Interviewer: The target is the fibronectin type-III domain-containing protein from Paenibacillus athensensis.
Target sequence: MKLLQKTSVALTALTLLFSTATVDAATNLRAIYKGPNFVALLWDYSPGENNNTVYNLYRDGALIYTGASYGYTDYTLTACTNYTFTVAPKYGGASPVSLTVKTNCL
Starting binder, a minibinder of 80 residues: NNSKESISSSEFEEQLSKAINEFLEKMRYKKVSEKTQRKFIDFLLEEQFQFKKKKKISSSEQDEIKKKIYSKFEELVKKQ

A model of the two together, with the target as the first chain:
Amino acid sequence: MKLLQKTSVALTALTLLFSTATVDAATNLRAIYKGPNFVALLWDYSPGENNNTVYNLYRDGALIYTGASYGYTDYTLTACTNYTFTVAPKYGGASPVSLTVKTNCL
Amino acid sequence: NNSKESISSSEFEEQLSKAINEFLEKMRYKKVSEKTQRKFIDFLLEEQFQFKKKKKISSSEQDEIKKKIYSKFEELVKKQ
Repeated sequence: MKLLQKTSVALTALTLLFSTATVDAATNLRAIYKGPNFVALLWDYSPGENNNTVYNLYRDGALIYTGASYGYTDYTLTACTNYTFTVAPKYGGASPVSLTVKTNCL
Repeated sequence: NNSKESISSSEFEEQLSKAINEFLEKMRYKKVSEKTQRKFIDFLLEEQFQFKKKKKISSSEQDEIKKKIYSKFEELVKKQ
């Protein structure tokens, strides 16, 4: 009985150590405004993020912005084209969040 | 009616962004310079940052923000 209880507590504690949930960086990544040649992005803080959090924003894998803002506008786009944007905190282990946006057609 | 009800900043953002995107699609802003268009879009994003700081947006605040946006557009187009 004592050995079974110790084993159960140890397994539970070990399970908790390996069961840490990852959180996504920035929630609700979205294109709030868009046109043929631009996309204006906005996102919200995930738990543990605030106005001091520094983000990296990627477009199709290329870094296009680093900063503490929770929005960014890309003005360099081609019309009628899909782009995948990815935001992650610069520091820490939160999972990146991605959004694919099609620019307006002419 | 006295619809002075506050809405969440997320609800207001959704309503406003829908209206603004429809407005942008219908505008003949192709006649505005690229520089002027960028100024307007940067202004819109800054307005989003400001009201996102609030959890709730009152009806009067919503009206003020809409008026500020329309006034800014008219100013930028006239100065082009």
Every structure and every binding outcome discussed here is a computer prediction, not a measurement. The first mutation is D42P, in helix 2 of the binder. What happens?

Designer: The D42P mutant is expected to be a far weaker binder, so the reference stays as it is. In the reference, D42 hydrogen-bonds to the target's Y75, a loop residue. With proline there, the model no longer settles on a believable way of docking. Proline has no backbone N-H to give and tends to break a helix, so the damage probably goes beyond one lost hydrogen bond.

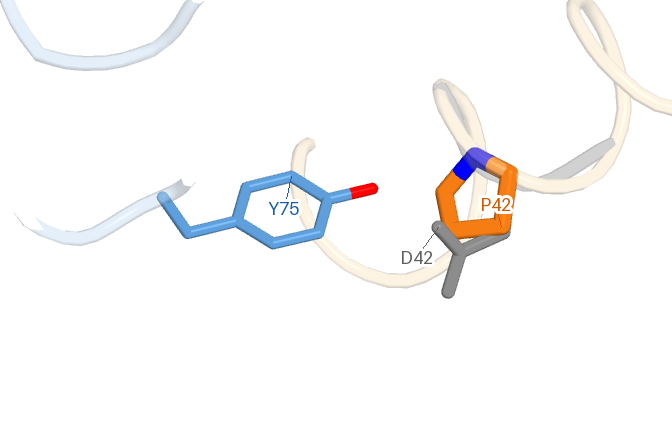
D42P, with the old side chain in gray, the new one in orange and the target's Y75 in blue; the mutant is laid onto the earlier design's pose. These views use one predicted model apiece and draw its polar contacts as dashes; the text follows the consensus of the predictions, so the two can differ.

Interviewer: Next is L45D, one helical turn further along. What does the leucine do, and how does aspartate fare?

Designer: It underperforms in silico by a wide margin, and the reference is unchanged. L45 sits against the target's L42 and Y72, both strand residues, in a largely greasy part of the interface. The mutant has no dependable predicted pose. The likely reason is charge: aspartate would have to give up water to sit beside leucine and an aromatic ring, with no positive partner noted there.

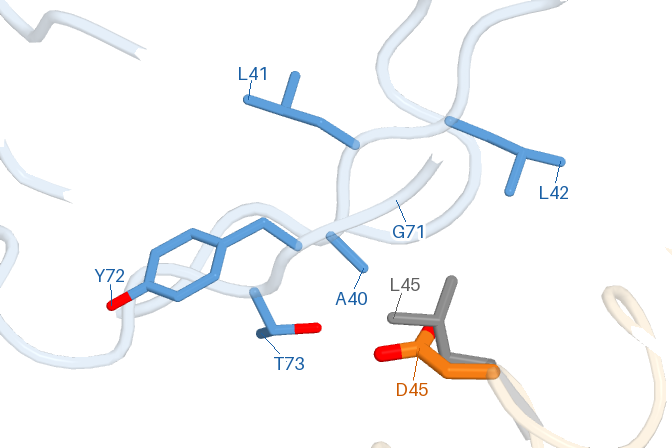
L45D beside the target's L42, G71 and Y72, with the mutant laid onto the earlier design's pose.

Interviewer: F49L trades a large aromatic side chain for a smaller aliphatic one, also in helix 2. Does the interface miss the ring?

Designer: Apparently not: the modelled interaction gets stronger, and L49 enters the reference. F49 lies against the target's L42, Y70 and G71, and its backbone hydrogen-bonds to Y70. L49 keeps that hydrogen bond and the contacts with L42 and Y70. It lets go of G71, but the binder's L45 now reaches that glycine. The contacts are so similar that they don't really explain the gain.

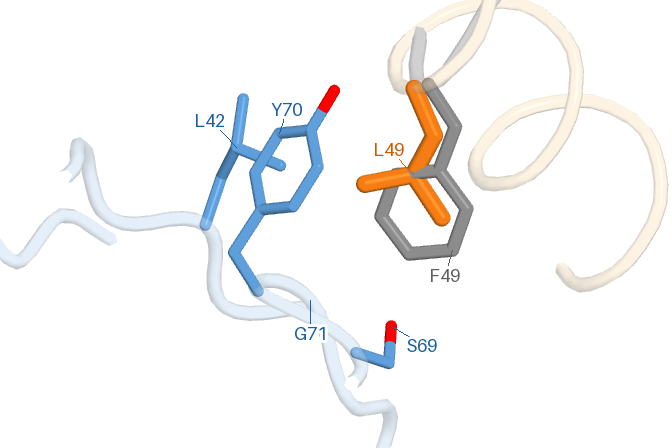
F49L and the target residues around it, L42, S69, Y70 and G71.

Interviewer: Now three mutations together: E13D and L24A in helix 1, and R38L in helix 2. How does the combination do?

Designer: The triple mutant is expected to be a far weaker binder, and none of its mutations is kept. In the reference, E13 forms a salt bridge with the target's R30 and rests against I32. L24 has only slight contact with Y33 and F38, while R38 lies against Y75 and hydrogen-bonds to it through its backbone. The model finds no convincing pose for the mutant, so its contacts can't be compared, and this result alone can't say which mutation is to blame.

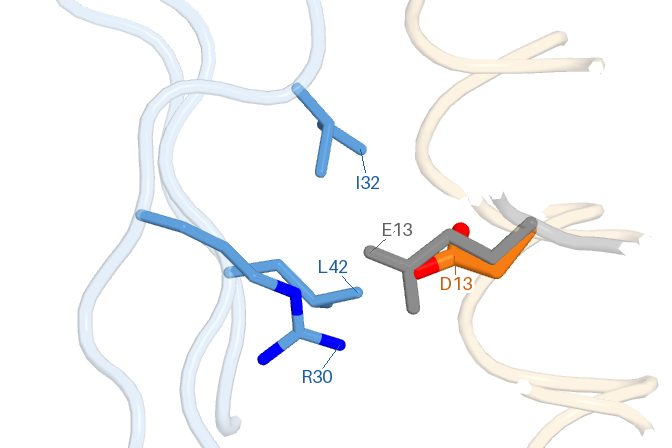
E13D from the triple mutant, near the target's R30, I32 and L42, laid onto the earlier design's pose.

Interviewer: E13D is then tried alone. The charge is the same and the side chain is one carbon shorter. Is that enough to matter?

Designer: Yes, the modelled interaction gets much weaker, and E13 stays. D13 still makes the salt bridge with the target's R30, but the contact with I32 disappears. A plausible reading is that the shorter side chain can't serve both residues at once. This mutation is therefore harmful by itself in the predictions, though L24A and R38L remain untested individually.

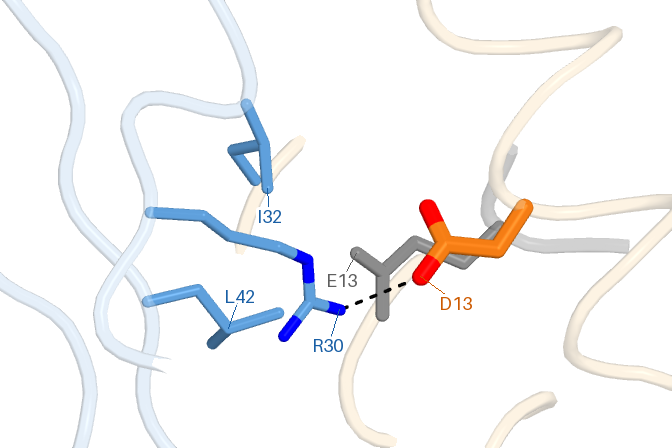
E13D alone, with the target's R30, I32 and L42.

Interviewer: N21L puts a greasy side chain in the middle of helix 1. What was the asparagine doing?

Designer: The leucine mutant underperforms in silico by a large margin, so N21 is retained. The side chain of N21 hydrogen-bonds to the backbone of the target's I32 and K34, and it also lies against Y33. Leucine is similar in size but can't form hydrogen bonds through its side chain, which probably leaves those backbone groups unsatisfied. The model gives no trustworthy pose for this mutant.

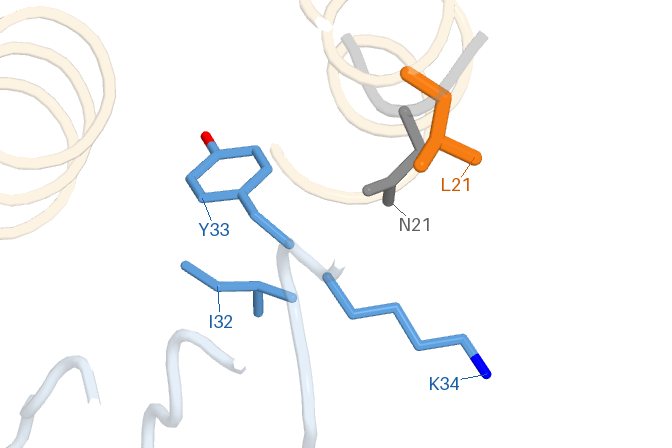
N21L facing the target's I32, Y33 and K34, laid onto the earlier design's pose.

Interviewer: Another triple: I20G in helix 1, S33T in the loop between the helices, and L49M in helix 2. What comes of it?

Designer: It is expected to be a far weaker binder, and all three mutations are dropped. I20 rests against the target's Y33, S33 has no lasting contact with the target, and L49 touches L42 and Y70. The docking is no longer predicted with confidence. I20G is a reasonable suspect, since glycine removes the whole side chain and loosens a helix, but the three are never separated.

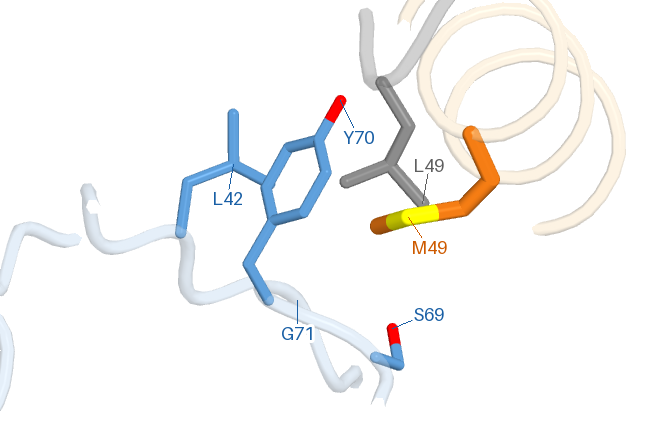
L49M from the triple mutant, with the target's L42, S69, Y70 and G71.

Interviewer: Position 49 comes up again with L49K, a charged residue where a leucine has been working. Does it cope?

Designer: It does better than cope: the mutant outperforms the reference in silico, and K49 is carried forward. Its side chain gains a hydrogen bond to the target's S69, in a loop, and touches Y70 and G71. The backbone hydrogen bond to Y70 remains, although the contact with L42 is lost. Lysine probably suits this spot because its long carbon chain can lie along the surface while its charged end finds a polar partner. That sets it apart from L45, where a short, charged aspartate fares badly.

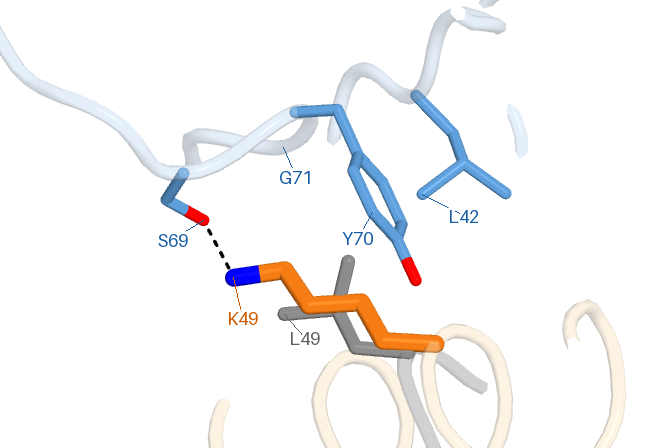
L49K among the target's L42, S69, Y70 and G71.

Interviewer: Three mutations in helix 2 follow: I41V, Q48S and K52S. All make the side chain smaller. What is the result?

Designer: The modelled interaction gets stronger, and all three join the reference. V41 keeps the contacts I41 had with the target's F38 and Y75. S48 keeps the hydrogen bond to Y33 but gives up contact with I32. K52 had a salt bridge with D44, a hydrogen bond to the backbone of W43 and contacts with L42 and Y70, yet it also sat close to R30, which carries the same charge. S52 has only slight contact with the target.

Interviewer: So the binder loses contacts and still improves?

Designer: At those positions, yes. Elsewhere, D42 gains a backbone hydrogen bond to Y75, E13 now rests against R30 as well, and L45 regains contact with L42. Relief from the repulsion between K52 and R30 may contribute, but the gain belongs to the set, not to any one mutation.

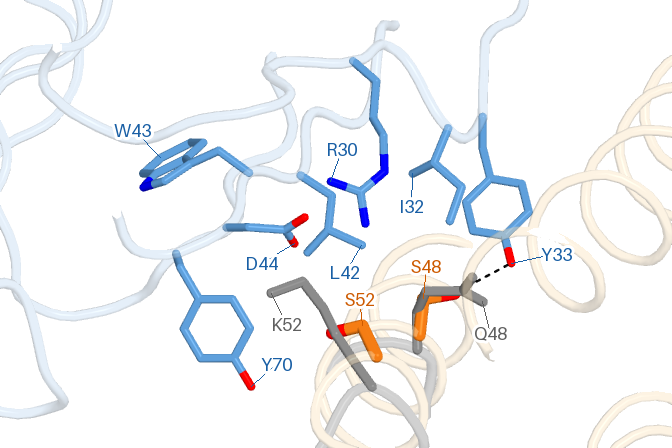
Q48S and K52S, with the target's R30, Y33, D44 and Y70 among the residues drawn.

Interviewer: Q37V is near the start of helix 2. Is that residue important?

Designer: The contacts wouldn't suggest so, but the mutant is expected to be a far weaker binder, and Q37 stays. Q37 only grazes the target's F38, yet with valine the model loses its confident pose. Nothing in the interface accounts for so large a drop.

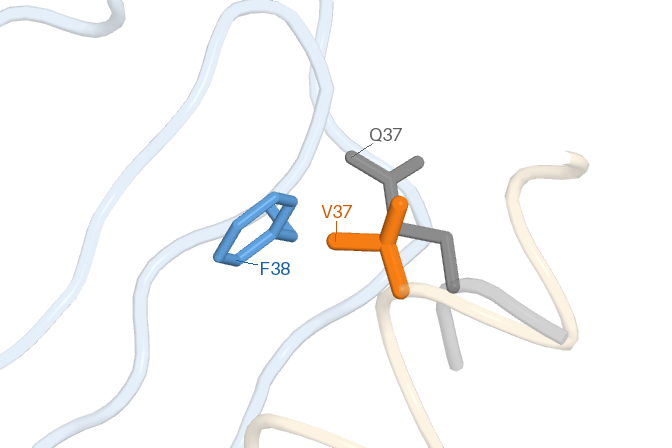
Q37V near the target's F38, laid onto the earlier design's pose.

Interviewer: R28V removes a positive charge towards the end of helix 1. What does that cost?

Designer: Almost nothing: the mutant performs on a par with the reference in silico. It brings no gain, so R28 is kept. R28 lies against the target's P36, a loop residue, and V28 makes no lasting contact. That contact seems to contribute little to the predicted binding.

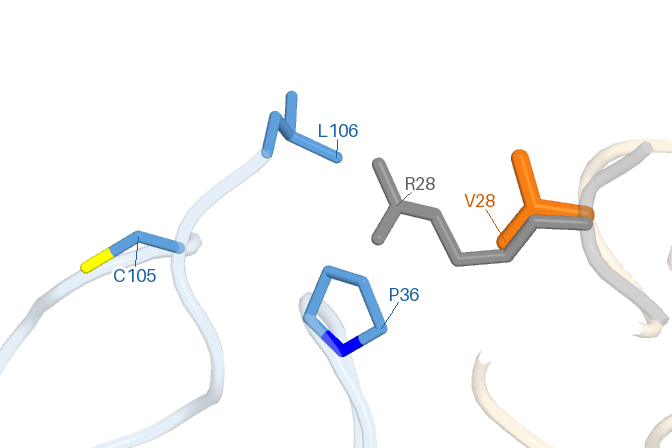
R28V, with the target's P36, C105 and L106.

Interviewer: N21V returns to the asparagine in helix 1. Does a smaller greasy residue do any better than leucine?

Designer: No, the modelled interaction again gets much weaker, and N21 remains. This time there is a pose to inspect. V21 touches the target's K34 but loses both hydrogen bonds to the backbone of I32 and K34, along with the contact with Y33. Nearby, E13 no longer rests against R30 or I32, and E25 loses its hydrogen bond to N104. As with leucine, the missing hydrogen-bonding group is the likeliest cause.

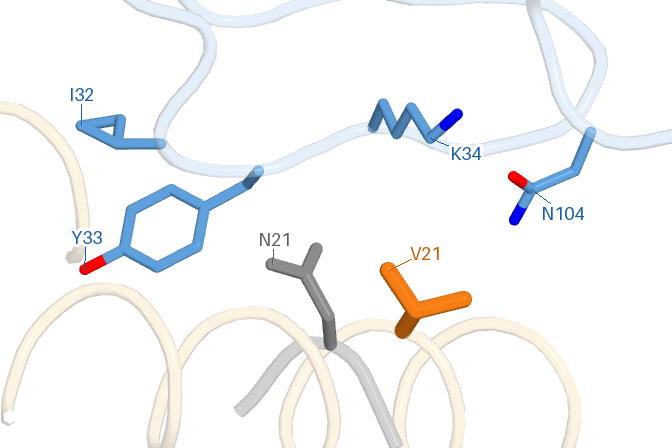
N21V, with the target's I32, Y33, K34 and N104.

Interviewer: S48Q undoes one of the three mutations adopted together. Was the serine worth having?

Designer: The predictions say it was: the glutamine mutant is expected to be a weaker binder, and S48 stays. Q48 gains contact with the target's I32 and L42 but loses the hydrogen bond to Y33. The backbone hydrogen bond from D42 to Y75 goes too, as does the contact between the binder's K53 and Y70. The extra greasy contact apparently doesn't repay those losses.

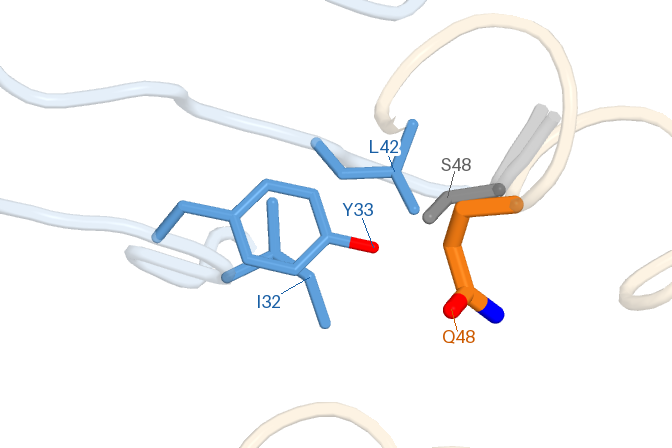
S48Q, with the target's I32, Y33 and L42.

Interviewer: N21T offers a side chain that is polar, but shorter than asparagine. Is polarity enough?

Designer: Not here. The mutant underperforms the reference, though the drop is smaller than with leucine or valine, and N21 is kept. T21 has only faint contact with the target's N104 and makes neither of the hydrogen bonds to the backbone of I32 and K34. The binder's S17 picks up one to the backbone of I32, which may soften the loss. It seems the side chain must reach those backbone groups, not merely be polar.

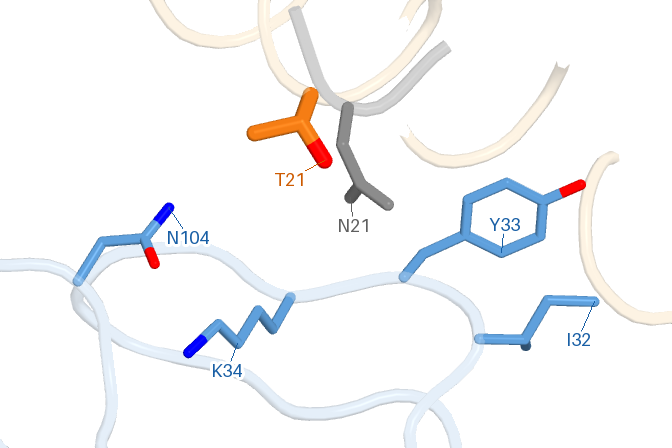
N21T, with the target's I32, Y33, K34 and N104.

Interviewer: E25Q, further along helix 1, removes a negative charge and keeps nearly the same shape. Does the charge count?

Designer: Hardly at all: the predicted binding is essentially level with the reference, and E25 is retained. E25 hydrogen-bonds to the target's N104, in a loop, while Q25 makes no lasting contact. S17 gains contact with Y33, which might help offset the loss.

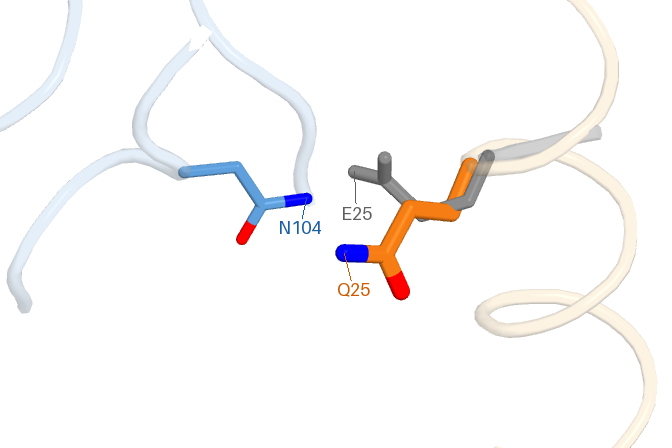
E25Q and the target's N104.

Interviewer: D42P is tried again, now on the updated reference. Do the changes around it make proline acceptable?

Designer: They don't. The mutant is expected to be a far weaker binder, and D42 stays. The aspartate now has more to lose: it rests against the target's Y75 and hydrogen-bonds to it through both side chain and backbone. Once more the model offers no confident docking, consistent with proline being a poor fit inside this helix.

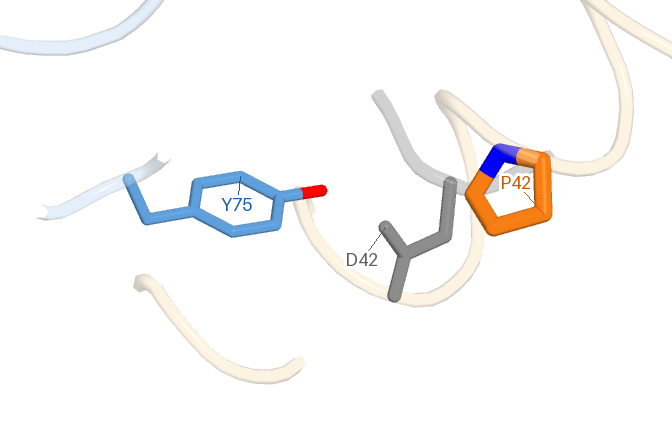
D42P on the updated reference, with the target's Y75.

Interviewer: The next set is S17F and I20M in helix 1, with D42I in helix 2. How does this greasier combination perform?

Designer: It underperforms in silico by a wide margin, and none of it is adopted. The binder docks in a different pose. There, F17 touches the target's Y33, F38, A40 and T73, with a backbone hydrogen bond to T73. But M20 has only light contact with the target, and I42 has none that lasts, so the links to Y75 are gone. New greasy contacts evidently don't make up for the old arrangement, though the blame can't be divided among the three mutations.

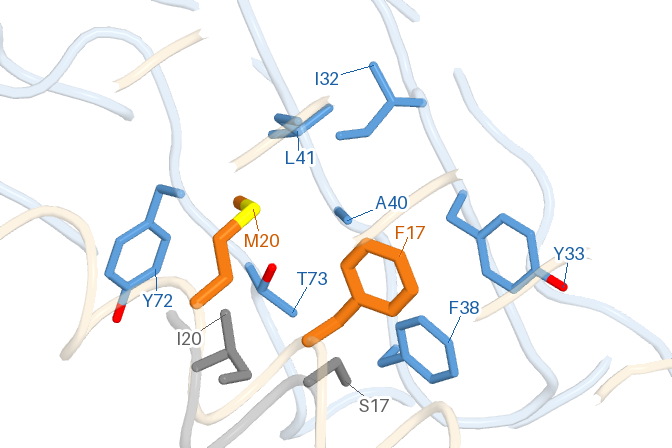
S17F and I20M, with the target's Y33, F38, A40 and T73 among the residues drawn and the old binder laid onto the new pose.

Interviewer: Then L16F and E25R in helix 1, together with K49Q in helix 2. Does this set move anything?

Designer: Not noticeably: the modelled interaction is about as strong as before, and the reference is kept. F16 grazes the target's Y33, just as L16 did. R25 loses the hydrogen bond to N104. Q49 keeps every contact of K49: L42 and Y70, the side-chain hydrogen bond to S69 and the backbone one to Y70. That suggests position 49 needs reach and a polar end more than a positive charge, although small opposing effects could be hidden in the set.

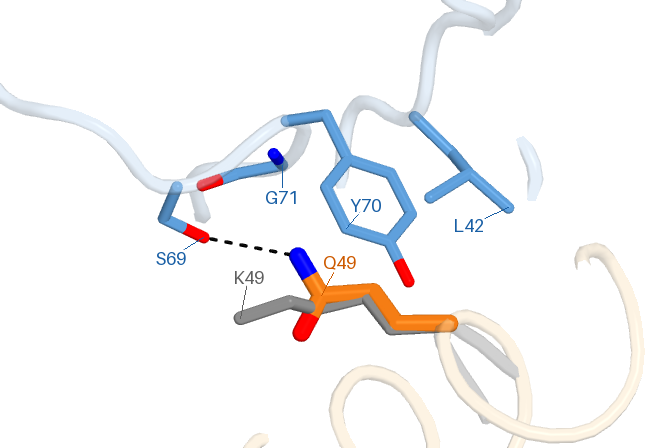
K49Q, with the target's L42, S69, Y70 and G71.

Interviewer: Which design stands as the overall best?

Designer: The reference that carries I41V, Q48S, F49K and K52S relative to the start. It is expected to be a much stronger binder than the starting design, and its pose is predicted with confidence.
Final binder: NNSKESISSSEFEEQLSKAINEFLEKMRYKKVSEKTQRKFVDFLLEESKQFSKKKKISSSEQDEIKKKIYSKFEELVKKQ

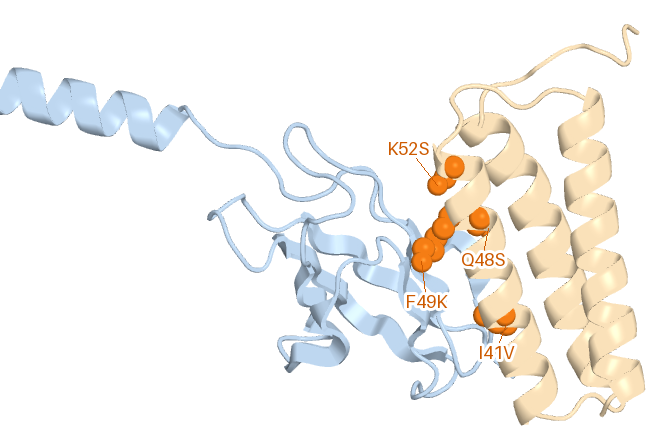
The whole final complex, with the target in pale blue, the binder in pale orange and the side chains that differ from the start as orange spheres.

Interviewer: What, then, does this target want from a binder?

Designer: The predictions favor two helices with different jobs. On helix 1, position 21 wants asparagine, whose side chain reaches the backbone of the target's I32 and K34; leucine, valine and threonine all lose that. Position 13 wants glutamate, long enough to pair with R30 and still touch I32, because aspartate keeps only the first. I20 lies against Y33, but it was changed only within groups, so its own weight is uncertain.

On helix 2, position 45 wants a greasy side chain against L42, G71 and Y72, and aspartate is a poor choice. Position 42 favors aspartate, bonded to Y75, and proline should be avoided. Position 48 does better with serine than with glutamine. Position 49 is more forgiving: leucine improves on phenylalanine, lysine improves on leucine, and glutamine looks similar to lysine within a mixed set. A long side chain with a polar end, able to reach S69, is a sensible choice there.

Trimming positions 41 and 52 came with a gain, but only alongside Q48S, so their separate value is open. Positions 25 and 28 tolerate change, which makes them poor places to look for large gains. And Q37V is a caution: a residue with hardly any contact can still matter to the prediction, for reasons the interface doesn't show.